The target is Gene 88 protein from a Mycobacterium phage.

Target sequence: MASLKRSNDRKVTNYVHVTKGGNATVGIANSIGLPSGQGFSCPDATAFCAKVCYAGKLEKVRKAVSSVLLHNWELLRDADLTDTVTLLSEMMADFVKDCDKKKAPKLFRIHWDGDFFSPTYVAAWARVIRDFSDVQFWAYTRVQTAAVYLHAQKLSNLSLYFSADPDNVDVARFLEGKGINIAYVDTTFAEGKAQFPTAVRCPELNNRDFDLINAKGSACARCGLCINGRKSVLFSTTKK

Starting minibinder: GYEDLLKDLRWLFELFKYVSKKGVSESFFQAFQKFMMIFVDFAKEEGDTSFDKFREEFSKVTKEDMLSFLEEKLG

Co-folded model of the target and the binder:
Amino acid sequence: MASLKRSNDRKVTNYVHVTKGGNATVGIANSIGLPSGQGFSCPDATAFCAKVCYAGKLEKVRKAVSSVLLHNWELLRDADLTDTVTLLSEMMADFVKDCDKKKAPKLFRIHWDGDFFSPTYVAAWARVIRDFSDVQFWAYTRVQTAAVYLHAQKLSNLSLYFSADPDNVDVARFLEGKGINIAYVDTTFAEGKAQFPTAVRCPELNNRDFDLINAKGSACARCGLCINGRKSVLFSTTKK
Amino acid sequence: GYEDLLKDLRWLFELFKYVSKKGVSESFFQAFQKFMMIFVDFAKEEGDTSFDKFREEFSKVTKEDMLSFLEEKLG
Repeated sequence: MASLKRSNDRKVTNYVHVTKGGNATVGIANSIGLPSGQGFSCPDATAFCAKVCYAGKLEKVRKAVSSVLLHNWELLRDADLTDTVTLLSEMMADFVKDCDKKKAPKLFRIHWDGDFFSPTYVAAWARVIRDFSDVQFWAYTRVQTAAVYLHAQKLSNLSLYFSADPDNVDVARFLEGKGINIAYVDTTFAEGKAQFPTAVRCPELNNRDFDLINAKGSACARCGLCINGRKSVLFSTTKK
Repeated sequence: GYEDLLKDLRWLFELFKYVSKKGVSESFFQAFQKFMMIFVDFAKEEGDTSFDKFREEFSKVTKEDMLSFLEEKLG
């Protein structure tokens, strides 16, 4: 059976390689991506993207995107529960092997692109997360039912966020009231803080001096807020 | 167990009830149906047959009738 391909991400990598020139680069691929048409959905992105067009830009990039995203999608789109668990488990076993070889922390970001596109797929993830209890996972989803399902599984090694913006903020507040952390994006941090007063600002977006990646690690690995899952988090499209 | 399953089903019902105030899209409804059935099917795989009748009846409920059905069975 063909295998899923993990993706590099400078902001989230769990292990950096320092080049001879002193630059830090991704040392381990600790994420997976899927095309947005079947995964990550931002139904209000057109209004939210009118100012910056980030969602529209991602759609164009994904249409011209490498065979990696399409490869993963073709393996998963119609897989049953057993095959999906096998595919995800083999990917995670490879990730753990890389981590053990490098003595790296086992931190895995589910979906740098895409979302929990089906109940079978999310159920498979729940089983894999439980089986790989040494790995700390974190994920964002705009799929309301997937968020409820994953939260109900009580996975101690999953930090789950419902991804929200002004157009679904009411659903986000309902889910927060049930104990689901929110990843809220607005034009400014102040607008987000007004909606989610106990949430904390993403340091990488809030502070220009917070390196995306350096010899001590990626921004998210150094920050830990989303990885540790203690509080809802605010994001800003203008970094203000 | 039965009480844990009932709690999970009621949480999905609360979500459905909340979403119904704003309108239930077809994609949300299809996902909701499948997740309700996943919870019930996992319980049955573990030998819990207390929701067998619920499963049979639920599979026939339309989007338009779903809120009334869930109020009756889980409310």

Every structure and binding outcome described here is a computational prediction, not a measurement.

## Trial 1: W11S, E14H, F28N

On binder helix 1, W11 rests against target V148, H151, K178 and I180, and E14 forms a salt bridge with K178. On helix 2, F28 covers target Q144 and T145. Replacing all three is predicted to diminish binding sharply. The model finds no reliable placement, plausibly because two large aromatic surfaces are gone, and the start remains the working design.

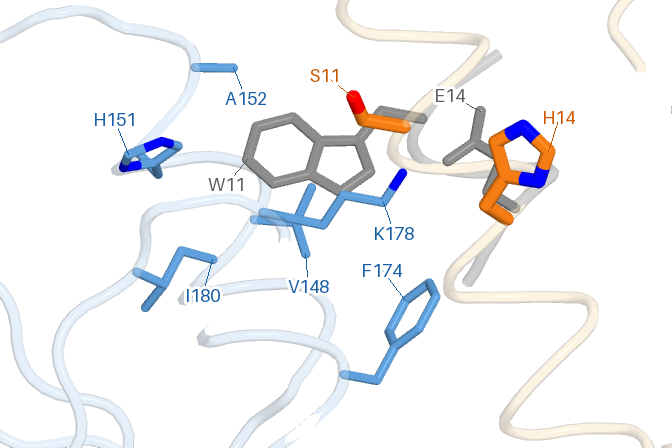
W11S and E14H near target V148, H151 and K178, with old side chains gray, new ones orange and target residues blue. These views use one predicted model apiece and draw its polar contacts as dashes; the description keeps to bonds found in a majority of the models.

## Trial 2: W11F, Y18L

This pair changes binder W11 and Y18, the latter lying against target D170, V171 and F174 and hydrogen-bonding to the D170 backbone. Predicted affinity increases greatly, and both mutations enter the working design. F11 trades target H151 for F174 and L175, L18 keeps V171 and F174, and binder E14 also reaches F174. Smaller, wholly nonpolar side chains may fit this hydrophobic patch better, though neither mutation is tested alone.

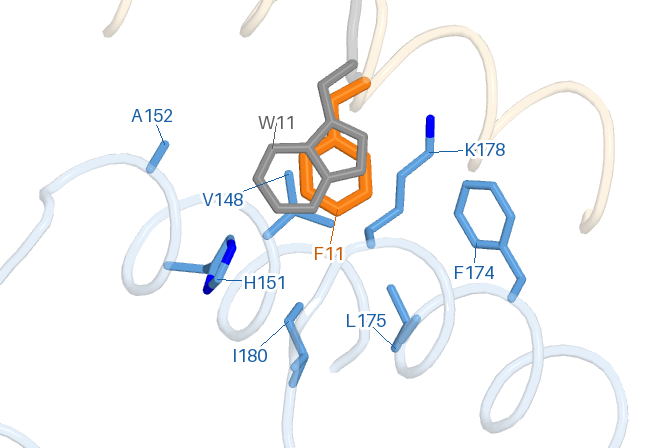
W11F among target V148, F174, L175, K178 and I180.

## Trial 3: D8N, F39M, F42L

Binder D8 grazes target A152, while on helix 2, F39 meets Y149 and A152, and F42 meets A123 and R127. The mutations are predicted to be harmless but bring no gain, and are dropped. N8 settles against A152, M39 keeps only Y149, and L42 makes little contact. Binder K7 also nears the like-charged target K154, so small gains and losses may cancel.

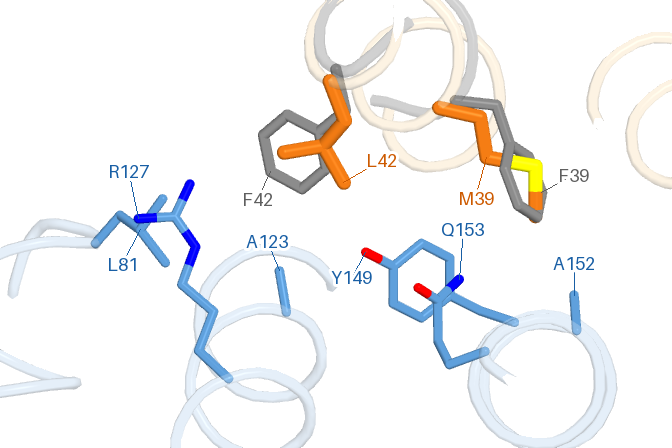
F39M and F42L beside target A123, R127, Y149 and A152.

## Trial 4: L18K, I38Y

Binder L18 touches target V171 and F174, and I38 touches P119 and Y149. By the model, this variant is far less likely to bind, and its position is uncertain. A charge on a nonpolar patch or crowding by the tyrosine could be responsible.

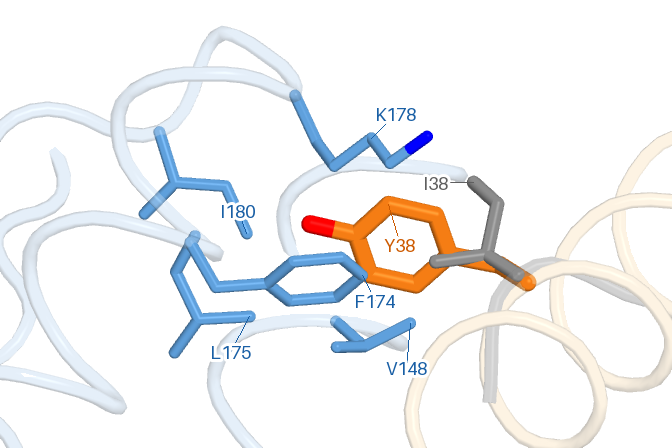
I38Y, with the old binder laid onto the new pose and target V148, F174 and K178 drawn.

## Trial 5: L15Y, I38W, F39M

Binder L15 sits against target Q144, T145 and F174, while I38 and F39 share target Y149. The combination comes out far behind in the prediction, with no dependable binding mode. Since F39M is tolerated in trial 3, the added bulk at 15 or 38 is the likelier cause.

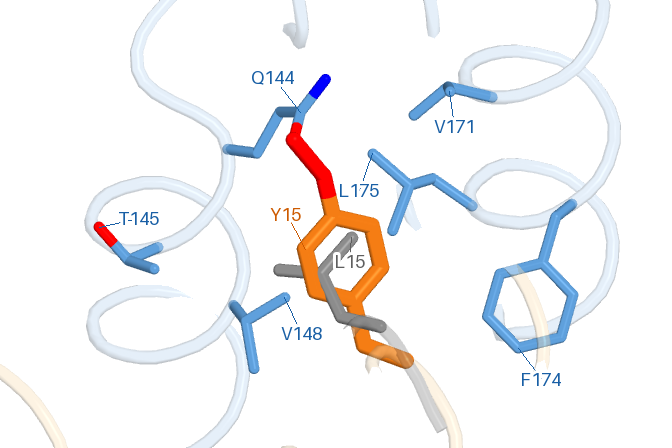
L15Y near target Q144, T145 and F174.

## Trial 6: F42E

Binder F42, lying against target A123 and R127, becomes glutamate. This is predicted to boost binding and joins the working design. E42 now leans on target Y149 and hydrogen-bonds to it, suggesting that this site prefers a hydrogen-bond acceptor to a nonpolar ring.

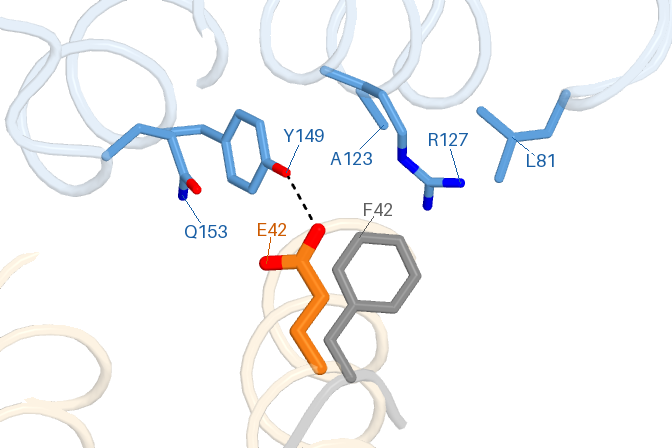
F42E with target A123, R127, Y149 and Q153.

## Trial 7: L12F, A31R

On helix 1, L12 contacts only target V148; on helix 2, A31 brushes P119 and T145. Predicted affinity decreases. F12 adds target T145 and Y149, and R31 reaches P43 and P119 and pairs with D44. However, the salt bridges from binder E14 and K22 to target K178 and D170 disappear, so accommodating arginine may disturb contacts elsewhere.

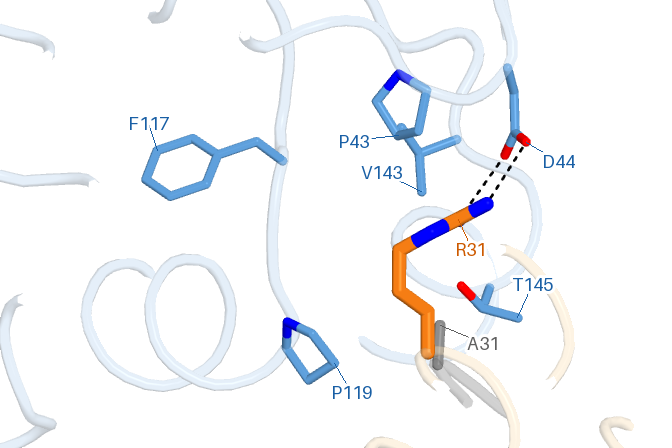
A31R near target P43, D44 and P119.

## Trial 8: L12F, F39L

Binder L12, on target V148, and F39, on Y149 and A152, exchange residue types. The swap is predicted to be harmful. F12 spans T145, V148 and Y149, and binder E42 gains a hydrogen bond to target Q153, while L39 loses A152. That loss may matter, but the contacts offer no clear explanation.

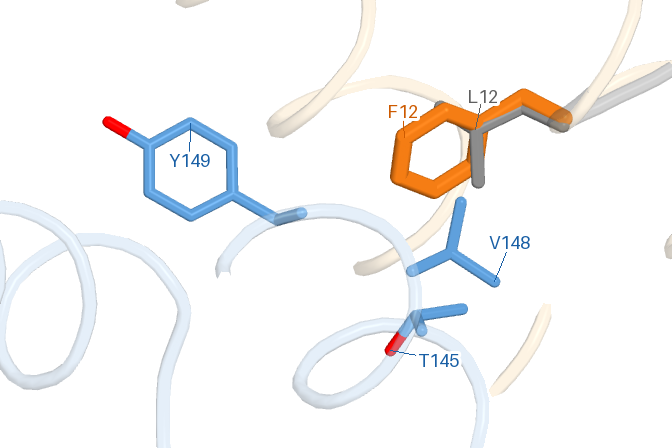
L12F against target T145, V148 and Y149.

## Trial 9: K34E, F35H

On helix 2, K34 touches target P119, and F35 nestles among P119, V122, T145, A146 and Y149. Predicted affinity is essentially unchanged, and the working design stays. E34 keeps P119, and H35 loses V122 and A146. Its flat ring still meets P119, T145 and Y149, which may be enough.

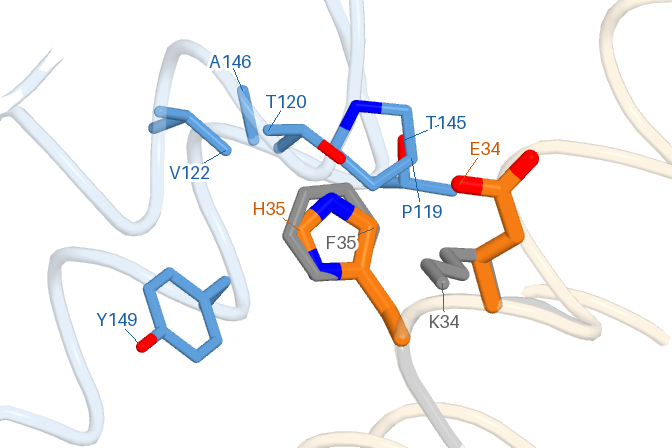
K34E and F35H by target P119, V122, T145 and Y149.

## Trial 10: D4E, L12F, A31R

Binder D4 has no stable partner, L12 touches target V148, and A31 skims P119 and T145. Together the mutations are predicted to diminish binding greatly. F12 and R31 repeat their trial 7 contacts, including the bridge to target D44, and E4 remains free. The contacts do not explain the larger drop.

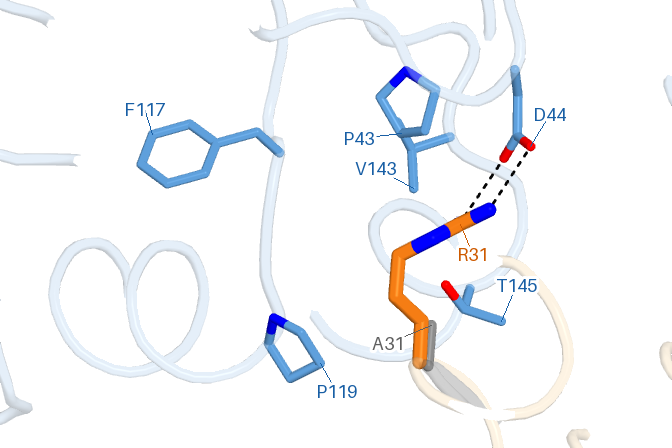
A31R alongside target P43, D44, P119 and T145.

## Trial 11: F35H, F39L

Both binder phenylalanines contact target Y149, with F35 also reaching the surface around P119 and F39 reaching A152. The pair comes out slightly behind in the prediction. The smaller replacements keep Y149 but give up V122, A146 and A152. Reduced nonpolar coverage may outweigh a new salt bridge from binder D8 to target K154.

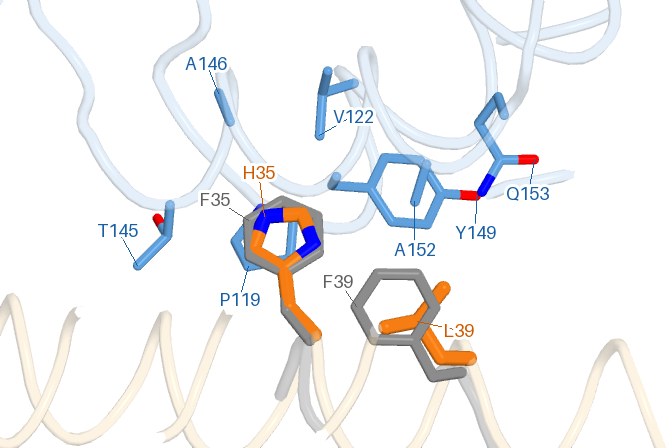
F35H and F39L near target V122, A146, Y149 and A152.

## Trial 12: L12F

Binder L12, which contacts target V148, now changes alone. The mutation is predicted to be harmless, without benefit, and is not kept. F12 gains T145 and Y149, perhaps offset by binder F11, F28 and E42 losing packing against target I180, Q144 and Y149, respectively. This implicates A31R in trial 7 and F39L in trial 8, at least alongside F12.

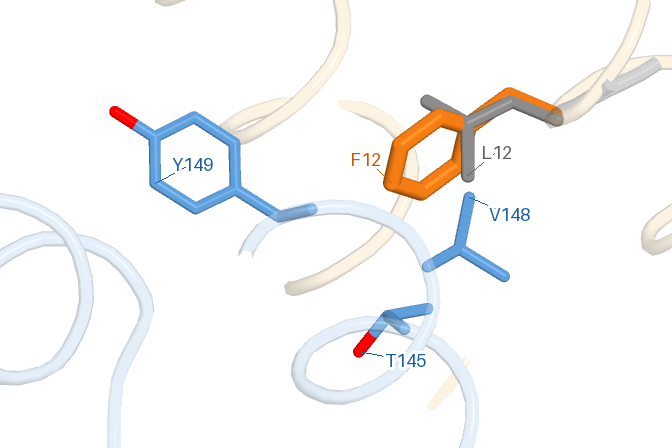
L12F with target T145, V148 and Y149.

## Trial 13: L12F, A31R, F32V

Binder L12 rests on target V148, while A31 and F32 only graze T145, with A31 also near P119. The variant is less likely to bind, by the model. F12 spreads as before, V32 stays peripheral, and R31 both bridges to target D44 and hydrogen-bonds to T145. Binder F11 and E42 lose packing, and arginine's polar contacts apparently fail to repay the cost of fitting it in.

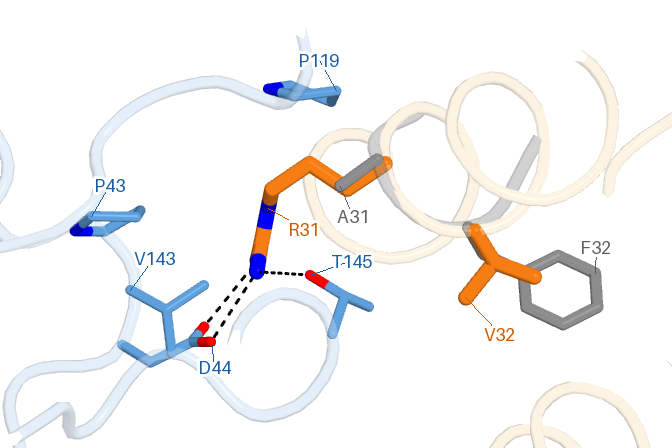
A31R and F32V near target D44, P119 and T145.

## Trial 14: D8G, E14Y, K22N

Along helix 1, D8 touches target A152, E14 contacts F174 and pairs with K178, and K22 pairs with D170. Predicted affinity decreases steeply, and no convincing complex forms. Removing both salt bridges is a plausible cause, and glycine may also loosen the helix.

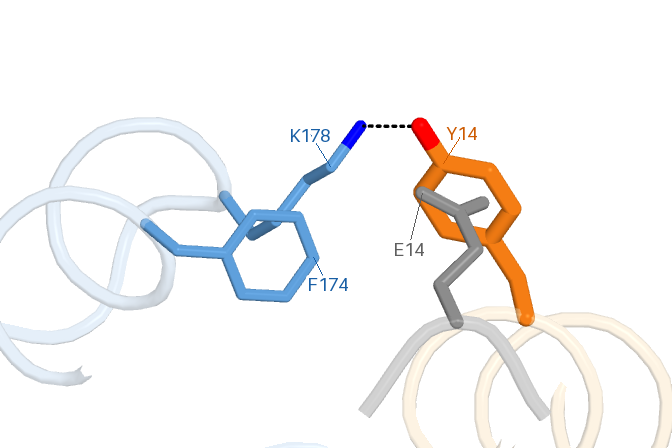
E14Y beside target F174 and K178.

## Trial 15: L12F, F32V, F39L

Binder L12 meets target V148, F32 lightly brushes T145, and F39 covers Y149 and A152. This set comes out slightly ahead in the prediction and becomes the working design. F12 spans T145, V148 and Y149, L39 retains Y149, and binder A31 closes onto T145. Only F32V separates this variant from trial 8, yet valine hardly contacts the target, so it may help the binder's own helices accommodate F12 and L39.

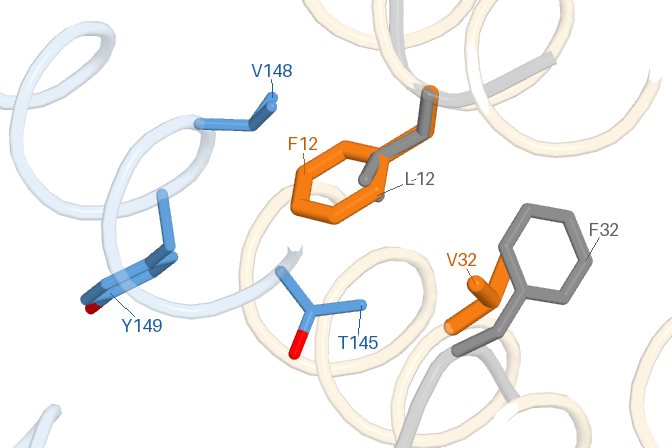
L12F and F32V by target T145, V148 and Y149.

## Trial 16: F12L, E26P, G75S

Binder F12 covers target T145, V148 and Y149, whereas E26 in helix 2 and the terminal G75 have no lasting target contacts. The prediction is about level, and nothing is carried forward. L12 retreats to V148 alone, again suggesting that the ring's extra reach adds little.

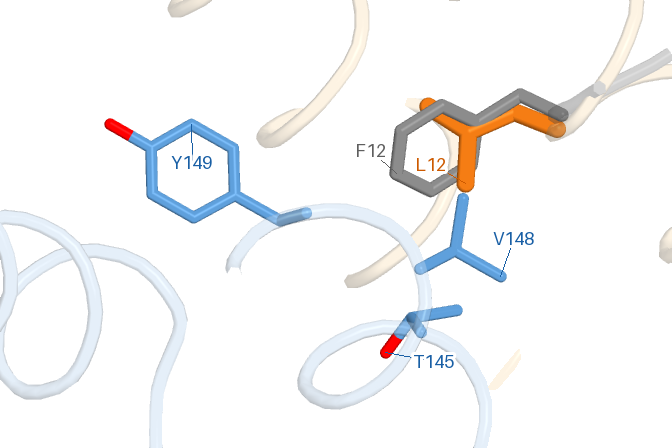
F12L against target T145, V148 and Y149.

## Trial 17: D8W

Binder D8, resting on target A152, becomes tryptophan. Predicted affinity holds steady, so the working design keeps D8. W8 adds target H151 and binder D4 pairs with K154, but losing the bridge from binder E14 to target K178 may cancel these gains.

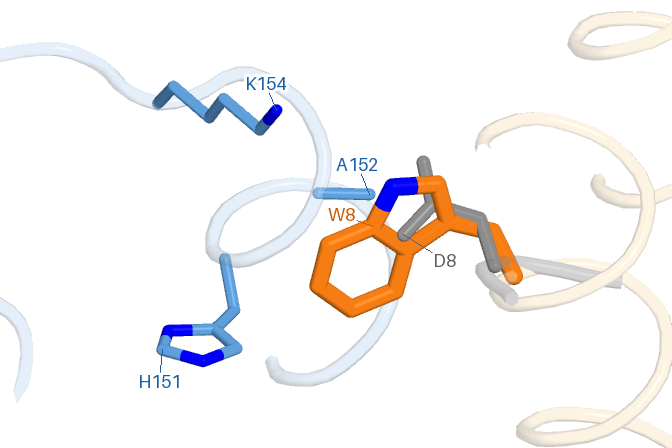
D8W near target H151, A152 and K154.

## Overall design and guidance

The best variant is that of trial 15, carrying W11F, L12F, Y18L, F32V, F39L and F42E. It comes out far ahead of the start in the prediction, with a confidently modelled interface.

Final sequence: GYEDLLKDLRFFFELFKLVSKKGVSESFFQAVQKFMMILVDEAKEEGDTSFDKFREEFSKVTKEDMLSFLEEKLG

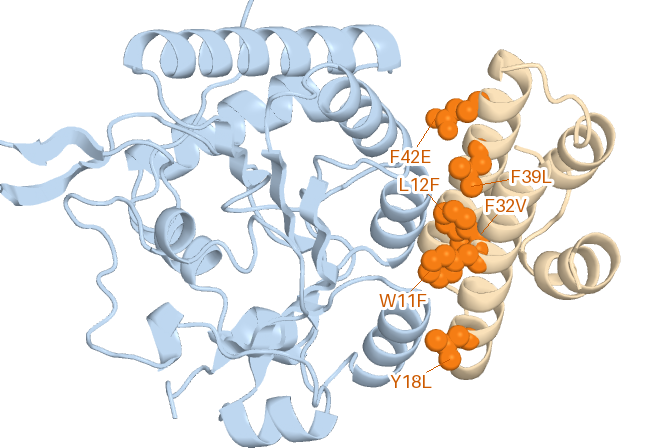
The final complex, with the target pale blue, the binder pale orange and side chains that differ from the start as orange spheres.

The predictions favor a hydrophobic face of moderately sized side chains across two binder helices. On helix 1, F11, L15 and L18 surround target F174, with F11 and L18 supported as a pair. Position 12 accepts leucine or phenylalanine against target V148. On helix 2, a ring at 35 and isoleucine at 38 cover target P119 and Y149, while F28 and a small A31 meet T145. Leucine at 39 is favored only in the company of binder V32.

Among polar contacts, the model favors glutamate at 42, hydrogen-bonded to target Y149 and Q153. Binder E14 opposite target K178 also seems worth keeping, although it is never changed alone. The predictions argue against arginine at 31, despite its added contacts. On the weaker evidence of combined mutations, they also discourage small polar residues at 11 and 28, lysine at 18, bulky aromatics at 15 or 38, and glycine at 8 together with loss of the charges at 14 and 22.